# Side-chain swaps in a minibinder for a nuclear transport factor 2 family protein

An aspartate in a loop, followed by leucine, proline and tyrosine, marked the binding site on this nuclear transport factor 2 family protein from a Dehalococcoidia bacterium.

Target sequence: MGVKPPTLEEHLEIEAIKQLRVLYSQLFDGLRTDEMAMLFTEDAVCEFSDDLPYGDWVGRDEIREQYRKVAGNASRPFSFMHATTNGWVQLTGPDSATGSWFLLDLGLGDNPNPVGLLGVYNDVYKKVDGEWFIHRTRIDHIWTQGSAGGG

Starting 66-residue minibinder: MEIKAAVVVKPLPGGWVRVTRYVYVERDDDTTIYLRIRNIPASERDRVKAEAEREKDAIIAAVRRQ

Here is the predicted structure of the unmutated complex.
Amino acid sequence: MGVKPPTLEEHLEIEAIKQLRVLYSQLFDGLRTDEMAMLFTEDAVCEFSDDLPYGDWVGRDEIREQYRKVAGNASRPFSFMHATTNGWVQLTGPDSATGSWFLLDLGLGDNPNPVGLLGVYNDVYKKVDGEWFIHRTRIDHIWTQGSAGGG
Amino acid sequence: MEIKAAVVVKPLPGGWVRVTRYVYVERDDDTTIYLRIRNIPASERDRVKAEAEREKDAIIAAVRRQ
């Protein structure tokens, strides 16, 4: 199976959607979690693998609060970086799309290896009033650098 | 302070398993998770699970001393 070149209109839509993942990481890592939450639809869902302790985060308000908790004690912006790559975005309709992304979670600390996590995001995007949003996302944590509390 | 901790083993396609070890510590204004995930051949399942159980217990003990 080959790759069909997109039309110009399709290309522009795909690039706008890719900006969501760019902004997601820039805003979270920059400790701008309230702005990051606005990248989600009002009724968006964040999912995690069933074998993780989180449960689903449902709705923009819960997503905002949960990301505030996750960023909670960071002492300065960009003390962790969520580098995303290998994005694969597919338009599934005029107002809908899906995407898959590799995640490298990089951290500053005493560990000489900054790669703390390898993961995969799987997203559903929705266009609302001419703008693209994350409507549903799932993160699968594939591997983490083991941590016994830094000691 | 609330602690949730587990070792979970999930079968994967192609004769692999995923072993997830977490210690989830929730406080009033802070949440910390000590998470390790390994995707391994099914033949390694019991050895890796046992290692993960020991790691989980050690982390819980360390967290409670803090």
């Amino acid at each position: 199976m080959g790759v069909k070149p997109p039309t110009l209109e399709e290309h522009l839509e795909i690039e706008a959607i890719k900006q969501l993942r760019v902004l997601y990481s820039q805003l979270f890592d920059g400790l701008r979690t309230d702005e990051m939450a606005m990248l989600f639809t009002e009724d968006a869902v964040c999912e995690f693998s069933d074998d993780l302790p989180y449960g689903d985060w449902v709705g923009r308000d819960e997503i905002r609060e949960q990301y505030r908790k996750v960023a909670g004690n960071a002492s300065r912006p960009f003390s962790f970086m969520h580098a995303t790559t290998n994005g694969w975005v597919q338009l599934t309709g005029p107002d809908s799309a899906t995407g898959s992304w590799f995640l490298l979670d990089l951290g500053l600390g005493d560990n000489p290896n900054p790669v703390g996590l390898l993961g995969v995001y799987n997203d559903v995007y929705k266009k609302v009033d001419g703008e693209w949003f994350i409507h549903r996302t799932r993160i699968d944590h594939i591997w983490t650098q083991g941590s016994a509390g830094g000691g | 302070m609330e602690i949730k901790a587990a070792v979970v083993v999930k079968p994967l396609p192609g004769g692999w398993v995923r072993v997830t070890r977490y210690v989830y510590v929730e406080r009033d204004d802070d949440t910390t998770i000590y998470l390790r995930i390994r995707n391994i051949p099914a033949s390694e399942r019991d050895r890796v699970k046992a290692e993960a159980e020991r790691e989980k217990d050690a982390i819980i003990a360390a967290v409670r001393r803090q």

All structures and binding outcomes here were computed, and experiments might show something different.

Initially, binder Val8, Arg18 and Thr20 met that aspartate, Asp51, while binder Tyr22 and Tyr24 lay against target Pro53. The binder's third strand ran alongside target His141 to Thr144. Each mutant was made from, and compared with, the best design so far, the incumbent.

## E26L and I33F

The E26L/I33F mutant was predicted to bind less tightly than the incumbent. Binder Glu26, in strand 2, had formed a salt bridge with target Lys69, and Ile33, in strand 3, had rested on target Pro53 and Tyr54. Lost charge or added bulk could have been responsible, but no reliable pose emerged.

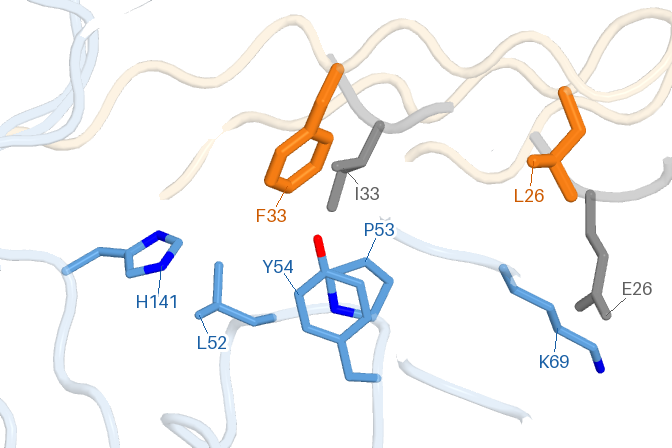
I33F and E26L near target Pro53, Tyr54 and Lys69, with old side chains gray, new ones orange and target residues blue. Dashes in these pictures mark polar contacts in a single prediction; a bond that most other predictions lack is treated as absent in the text.

## T20W and N39L

T20W with N39L amounted to a predicted downgrade in binding. Binder Thr20 had hydrogen-bonded to target Asp51, while Asn39 only grazed target Ile142. Tryptophan may have been too large to replace a small hydroxyl-bearing side chain, although the mutant's placement was uncertain.

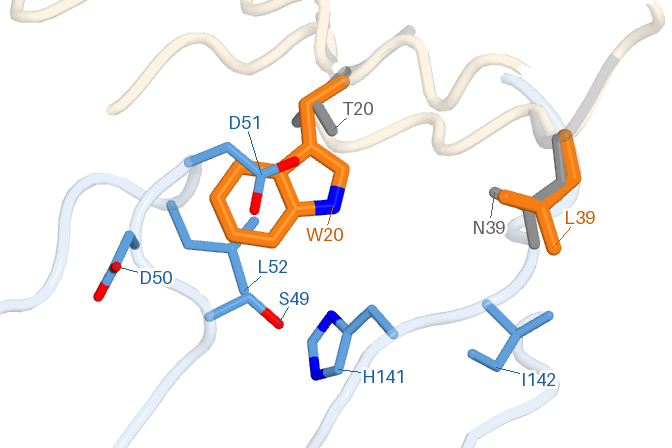
T20W and N39L, overlaid on the earlier pose, near target Asp51 and Ile142.

## D30N and L35S

The D30N/L35S mutant lost computed affinity. In strand 3, binder Asp30 had scarcely reached target Asn73, whereas Leu35 had nestled against target Leu52, His141 and Thr144. Small, polar serine probably left that space unfilled, but there was no dependable structure to confirm it.

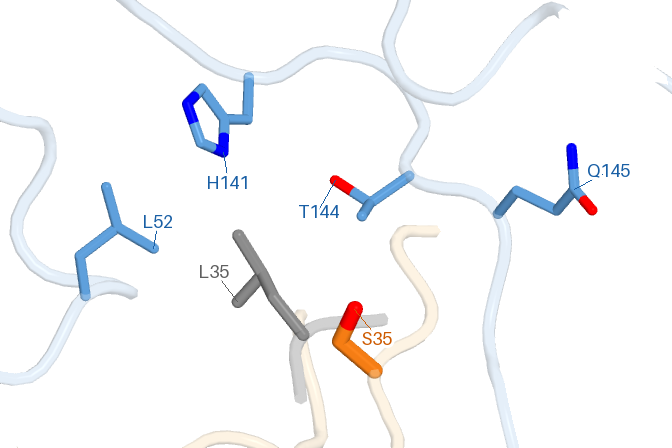
L35S beside target Leu52, His141 and Thr144.

## R18N and Y34H

With R18N and Y34H, modelled binding got worse. Binder Arg18 had made a salt bridge to target Asp51, and Tyr34 had leaned on target Ala148. The new arrangement was unresolved, but asparagine lacks arginine's reach and charge, which plausibly mattered beside an acidic loop.

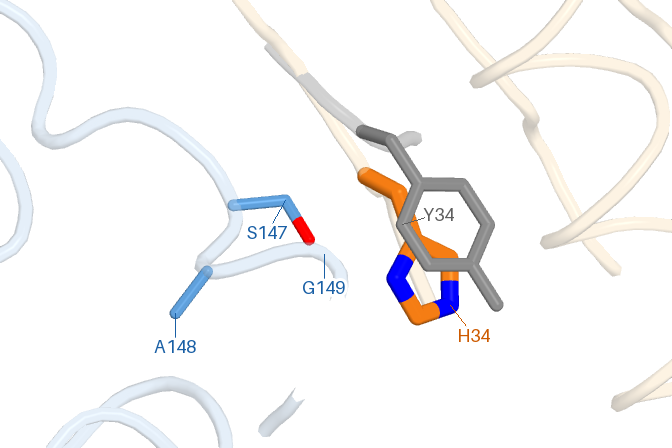
Y34H beside target Ser147, Ala148 and Gly149.

## V8W and L35V

The V8W/L35V mutant was expected to hold the target less tightly. Binder Val8, in strand 1, had touched target Asp51. Tryptophan might have crowded that loop, or the shorter valine at binder position 35 might have fallen short of target Leu52 and His141. The pose was too uncertain to tell.

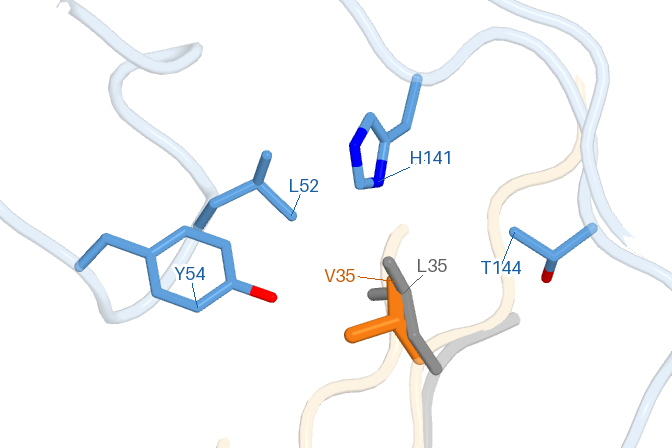
L35V, overlaid on the earlier pose, near target Leu52, His141 and Thr144.

## T31I and I33L

T31I with I33L was a large upgrade to predicted binding, and this mutant became the incumbent. Binder Thr31 had only brushed target Lys69; Ile31 packed against Lys69 and Val70 and formed a backbone-to-backbone hydrogen bond with Lys69. Binder Leu33 still covered target Pro53 and Tyr54.

Elsewhere, binder Arg18 gained a hydrogen bond to the target's His141 backbone, and Thr32 to target Asn73, while Tyr34 left target Ala148. Hydrophobic, strand-favoring isoleucine may have seated strand 3 better, though neither swap was tested alone.

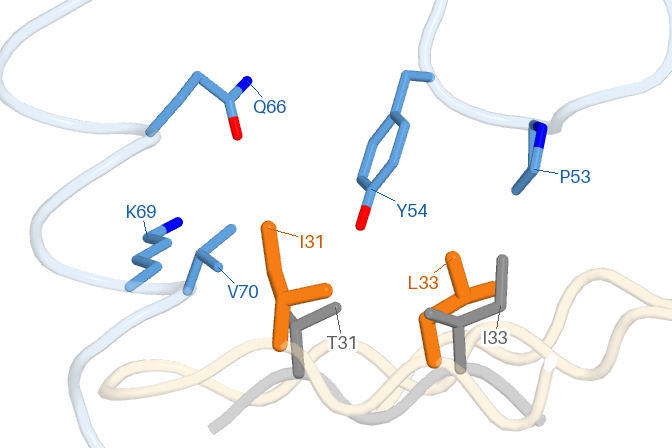
I33L and T31I with target Pro53, Tyr54, Lys69 and Val70.

## Y22F and I37V

The Y22F/I37V mutant gave up predicted affinity. Binder Phe22 kept tyrosine's contacts with target Asp51, Leu52 and Pro53. Binder Val37 retained target Trp143 and Thr144 but lost His141, suggesting that isoleucine's extra carbon was useful. Binder Thr32 also lost its bond to target Asn73.

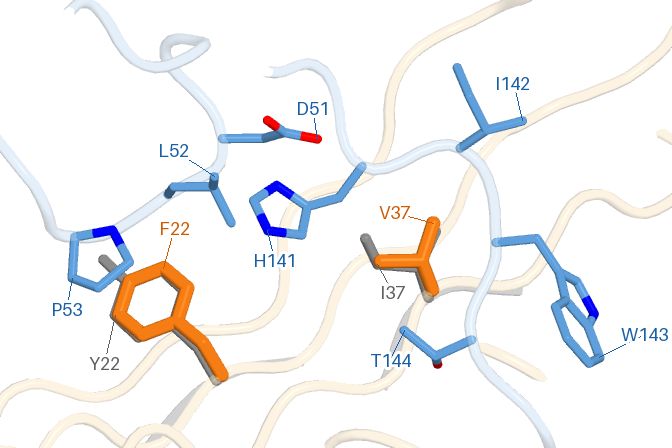
I37V and Y22F with target Leu52, Pro53, His141 and Trp143.

## D28E and L33D

When it came to D28E and L33D, modelled binding got better, and both swaps were kept. Binder Asp33 gave up leucine's contact with target Pro53 but still packed against Tyr54 and now hydrogen-bonded to it. A carboxylate can accept a bond from a tyrosine hydroxyl, which may have suited this spot. Binder Lys4 picked up target Pro53, while loop residue 28 remained at the fringe of target Arg68 and Lys69.

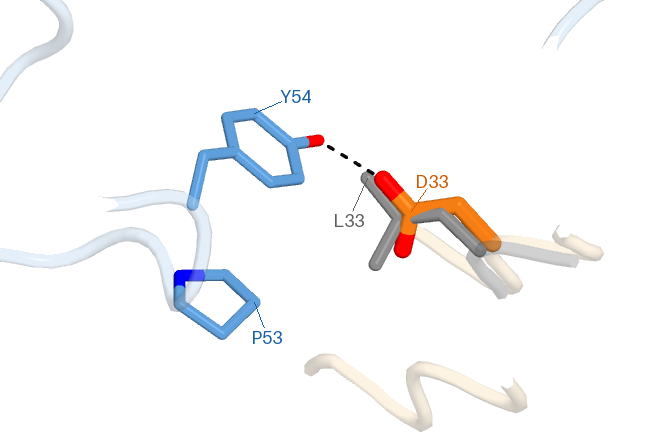
L33D beside target Pro53 and Tyr54.

## E28D and L35D

The E28D/L35D mutant was predicted to bind far less tightly and could not be placed reliably. E28D reversed a peripheral swap, whereas L35D put a charge where binder leucine had met target Leu52, His141 and Thr144. Lost nonpolar packing seemed the likelier cause.

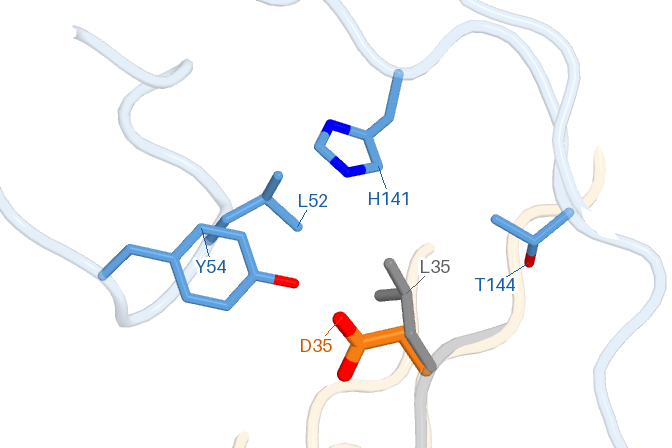
L35D, overlaid on the earlier pose, near target Leu52, His141 and Thr144.

## D29E and E55D

D29E with E55D was a large downgrade to computed binding. Binder loop residue Asp29 had formed a salt bridge with target Arg68, and helix residue Glu55 had touched target Ala148. Both swaps preserved charge, so side-chain length may have mattered, but no trustworthy pose showed how.

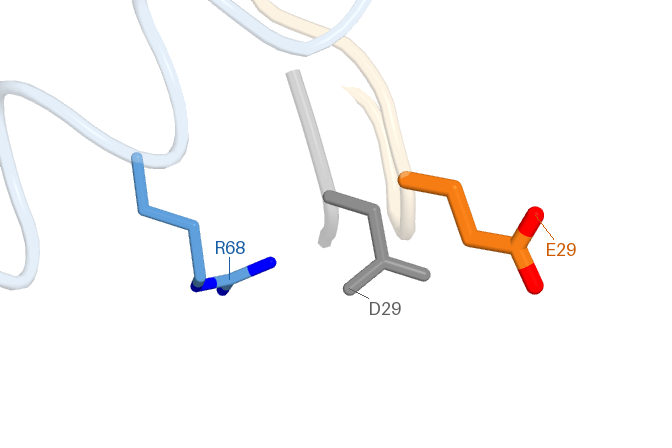
D29E, overlaid on the earlier pose, near target Arg68.

## K10R and Y22G

The K10R/Y22G mutant lost much predicted affinity. In strand 1, binder Arg10 bridged to target Asp51, whereas lysine had bridged to Asp50. Binder Gly22 lost tyrosine's packing against target Leu52 and Pro53, and Tyr24 also slipped off that proline. Removing the ring probably loosened this patch, though the shifted salt bridge could have contributed.

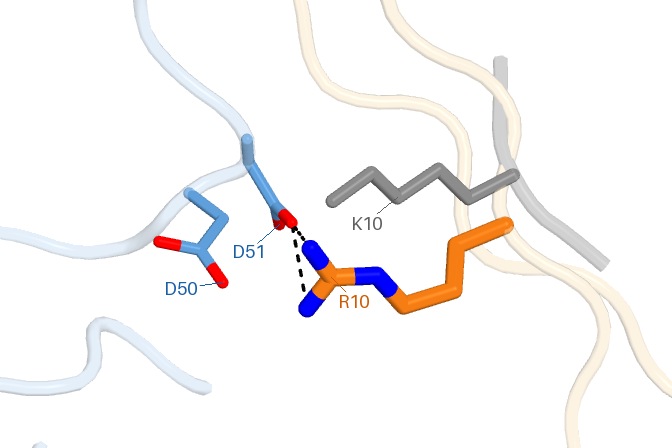
K10R beside target Asp50 and Asp51.

## K10Y and R18D

With K10Y and R18D, modelled binding got far worse, and no convincing pose remained. Binder Lys10 and Arg18 had paired with target Asp50 and Asp51, respectively. Removing both positive charges and adding a negative one likely turned attraction into repulsion.

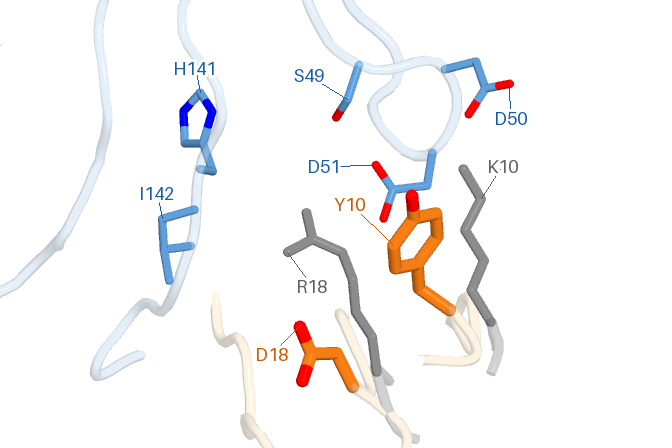
K10Y and R18D, overlaid on the earlier pose, near target Asp50, Asp51 and His141.

## D33N and N39E

The D33N/N39E mutant was expected to bind less tightly than the incumbent. Binder Asn33 preserved the contacts with target Tyr54, but Glu39 lost the hydrogen bond that asparagine had made to the target's Ile142 backbone. Glutamate's lack of a donor group offered one explanation, though the charge removed at position 33 could also have counted.

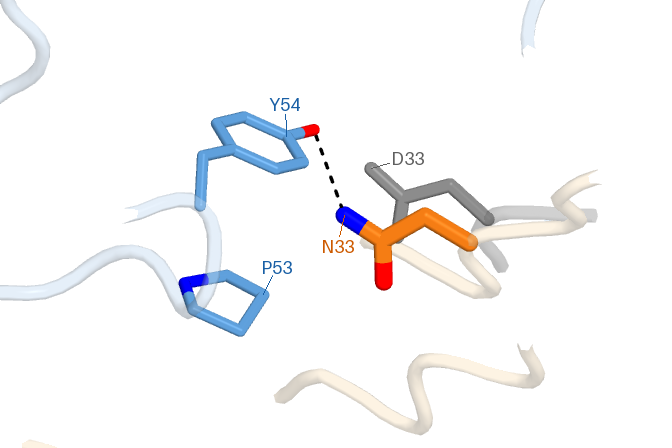
D33N beside target Pro53 and Tyr54.

## R27W and N39V

R27W with N39V was a steep downgrade in predicted binding. Binder Arg27, in strand 2, had made a backbone hydrogen bond with target Lys69, and Asn39 had bonded to target Ile142. Neither replacement kept a steady contact, suggesting that these hydrophobic groups found no packing to offset the lost bonds.

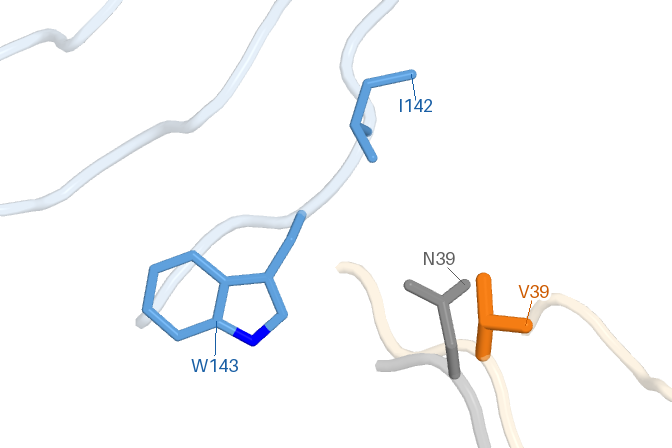
N39V beside target Ile142 and Trp143.

## D30V and R36N

The D30V/R36N mutant gained computed affinity and became the incumbent. Binder Val30 lay against target Gly72 and Asn73, as aspartate had. Binder Asn36 traded arginine's contact with target Gly146 for a hydrogen bond to Thr144, while binder Leu35 lost its backbone bond to that threonine. The compact amide may have fitted better, or valine may have steadied strand 3.

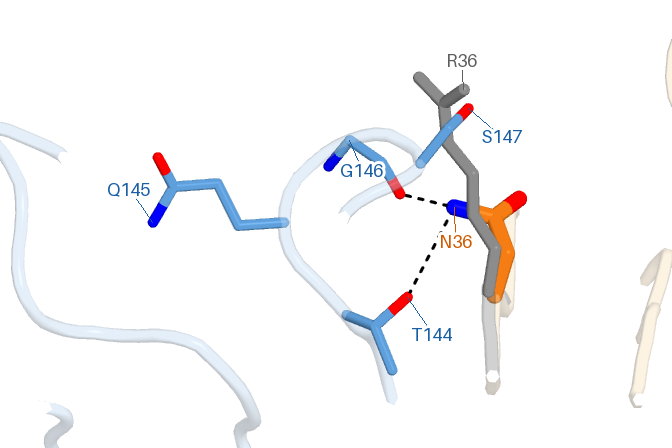
R36N beside target Thr144 and Gly146.

## R21M and Y24R

As for R21M and Y24R, predicted binding got much worse. Binder position 21, in strand 2, had no lasting target contact either way. Binder Arg24 still met target Pro53 and Tyr54 and added a hydrogen bond to the proline's backbone. However, binder Asp33 lost target Tyr54, and Asn36 lost its bond to target Thr144. Those losses apparently outweighed the new contacts.

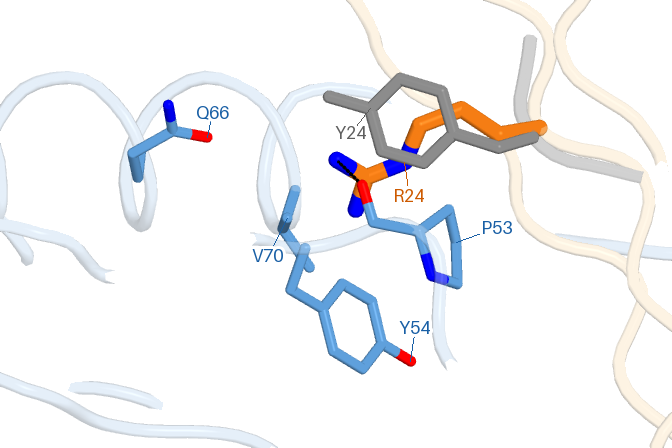
Y24R beside target Pro53, Tyr54, Gln66 and Val70.

## The best design and what the target wants

The best design carried D28E, D30V, T31I, I33D and R36N, and was predicted to bind far better than the start, with a confidently modelled interface.

Final sequence: MEIKAAVVVKPLPGGWVRVTRYVYVEREDVITDYLNIRNIPASERDRVKAEAEREKDAIIAAVRRQ

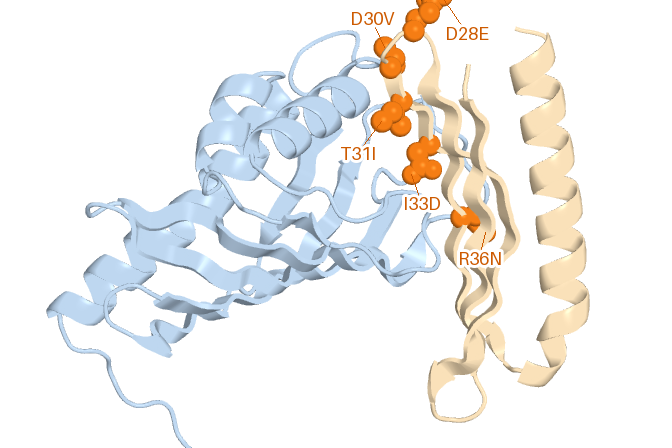
The final complex, with the target pale blue, the binder pale orange and side chains that differ from the start as orange spheres.

The predictions favored positive charges at binder positions 10 and 18, facing target Asp50 and Asp51, and acidic Glu26 and Asp29 near target Arg68 and Lys69. Packing came from binder Tyr22 and Tyr24 over the target's Pro53 loop, Ile31 against target Val70, and Leu35 and Ile37 against target His141 and Thr144. Short polar side chains at binder positions 33, 36 and 39 supplied hydrogen bonds to target Tyr54, Thr144 and Ile142, respectively.

Because the swaps came in pairs, each preference remained an inference. On that footing, the predictions argued against shrinking binder residues 22, 35 or 37, adding large rings at 8, 20 or 33, replacing Tyr24 or Asn39, and removing the charges that complemented the target.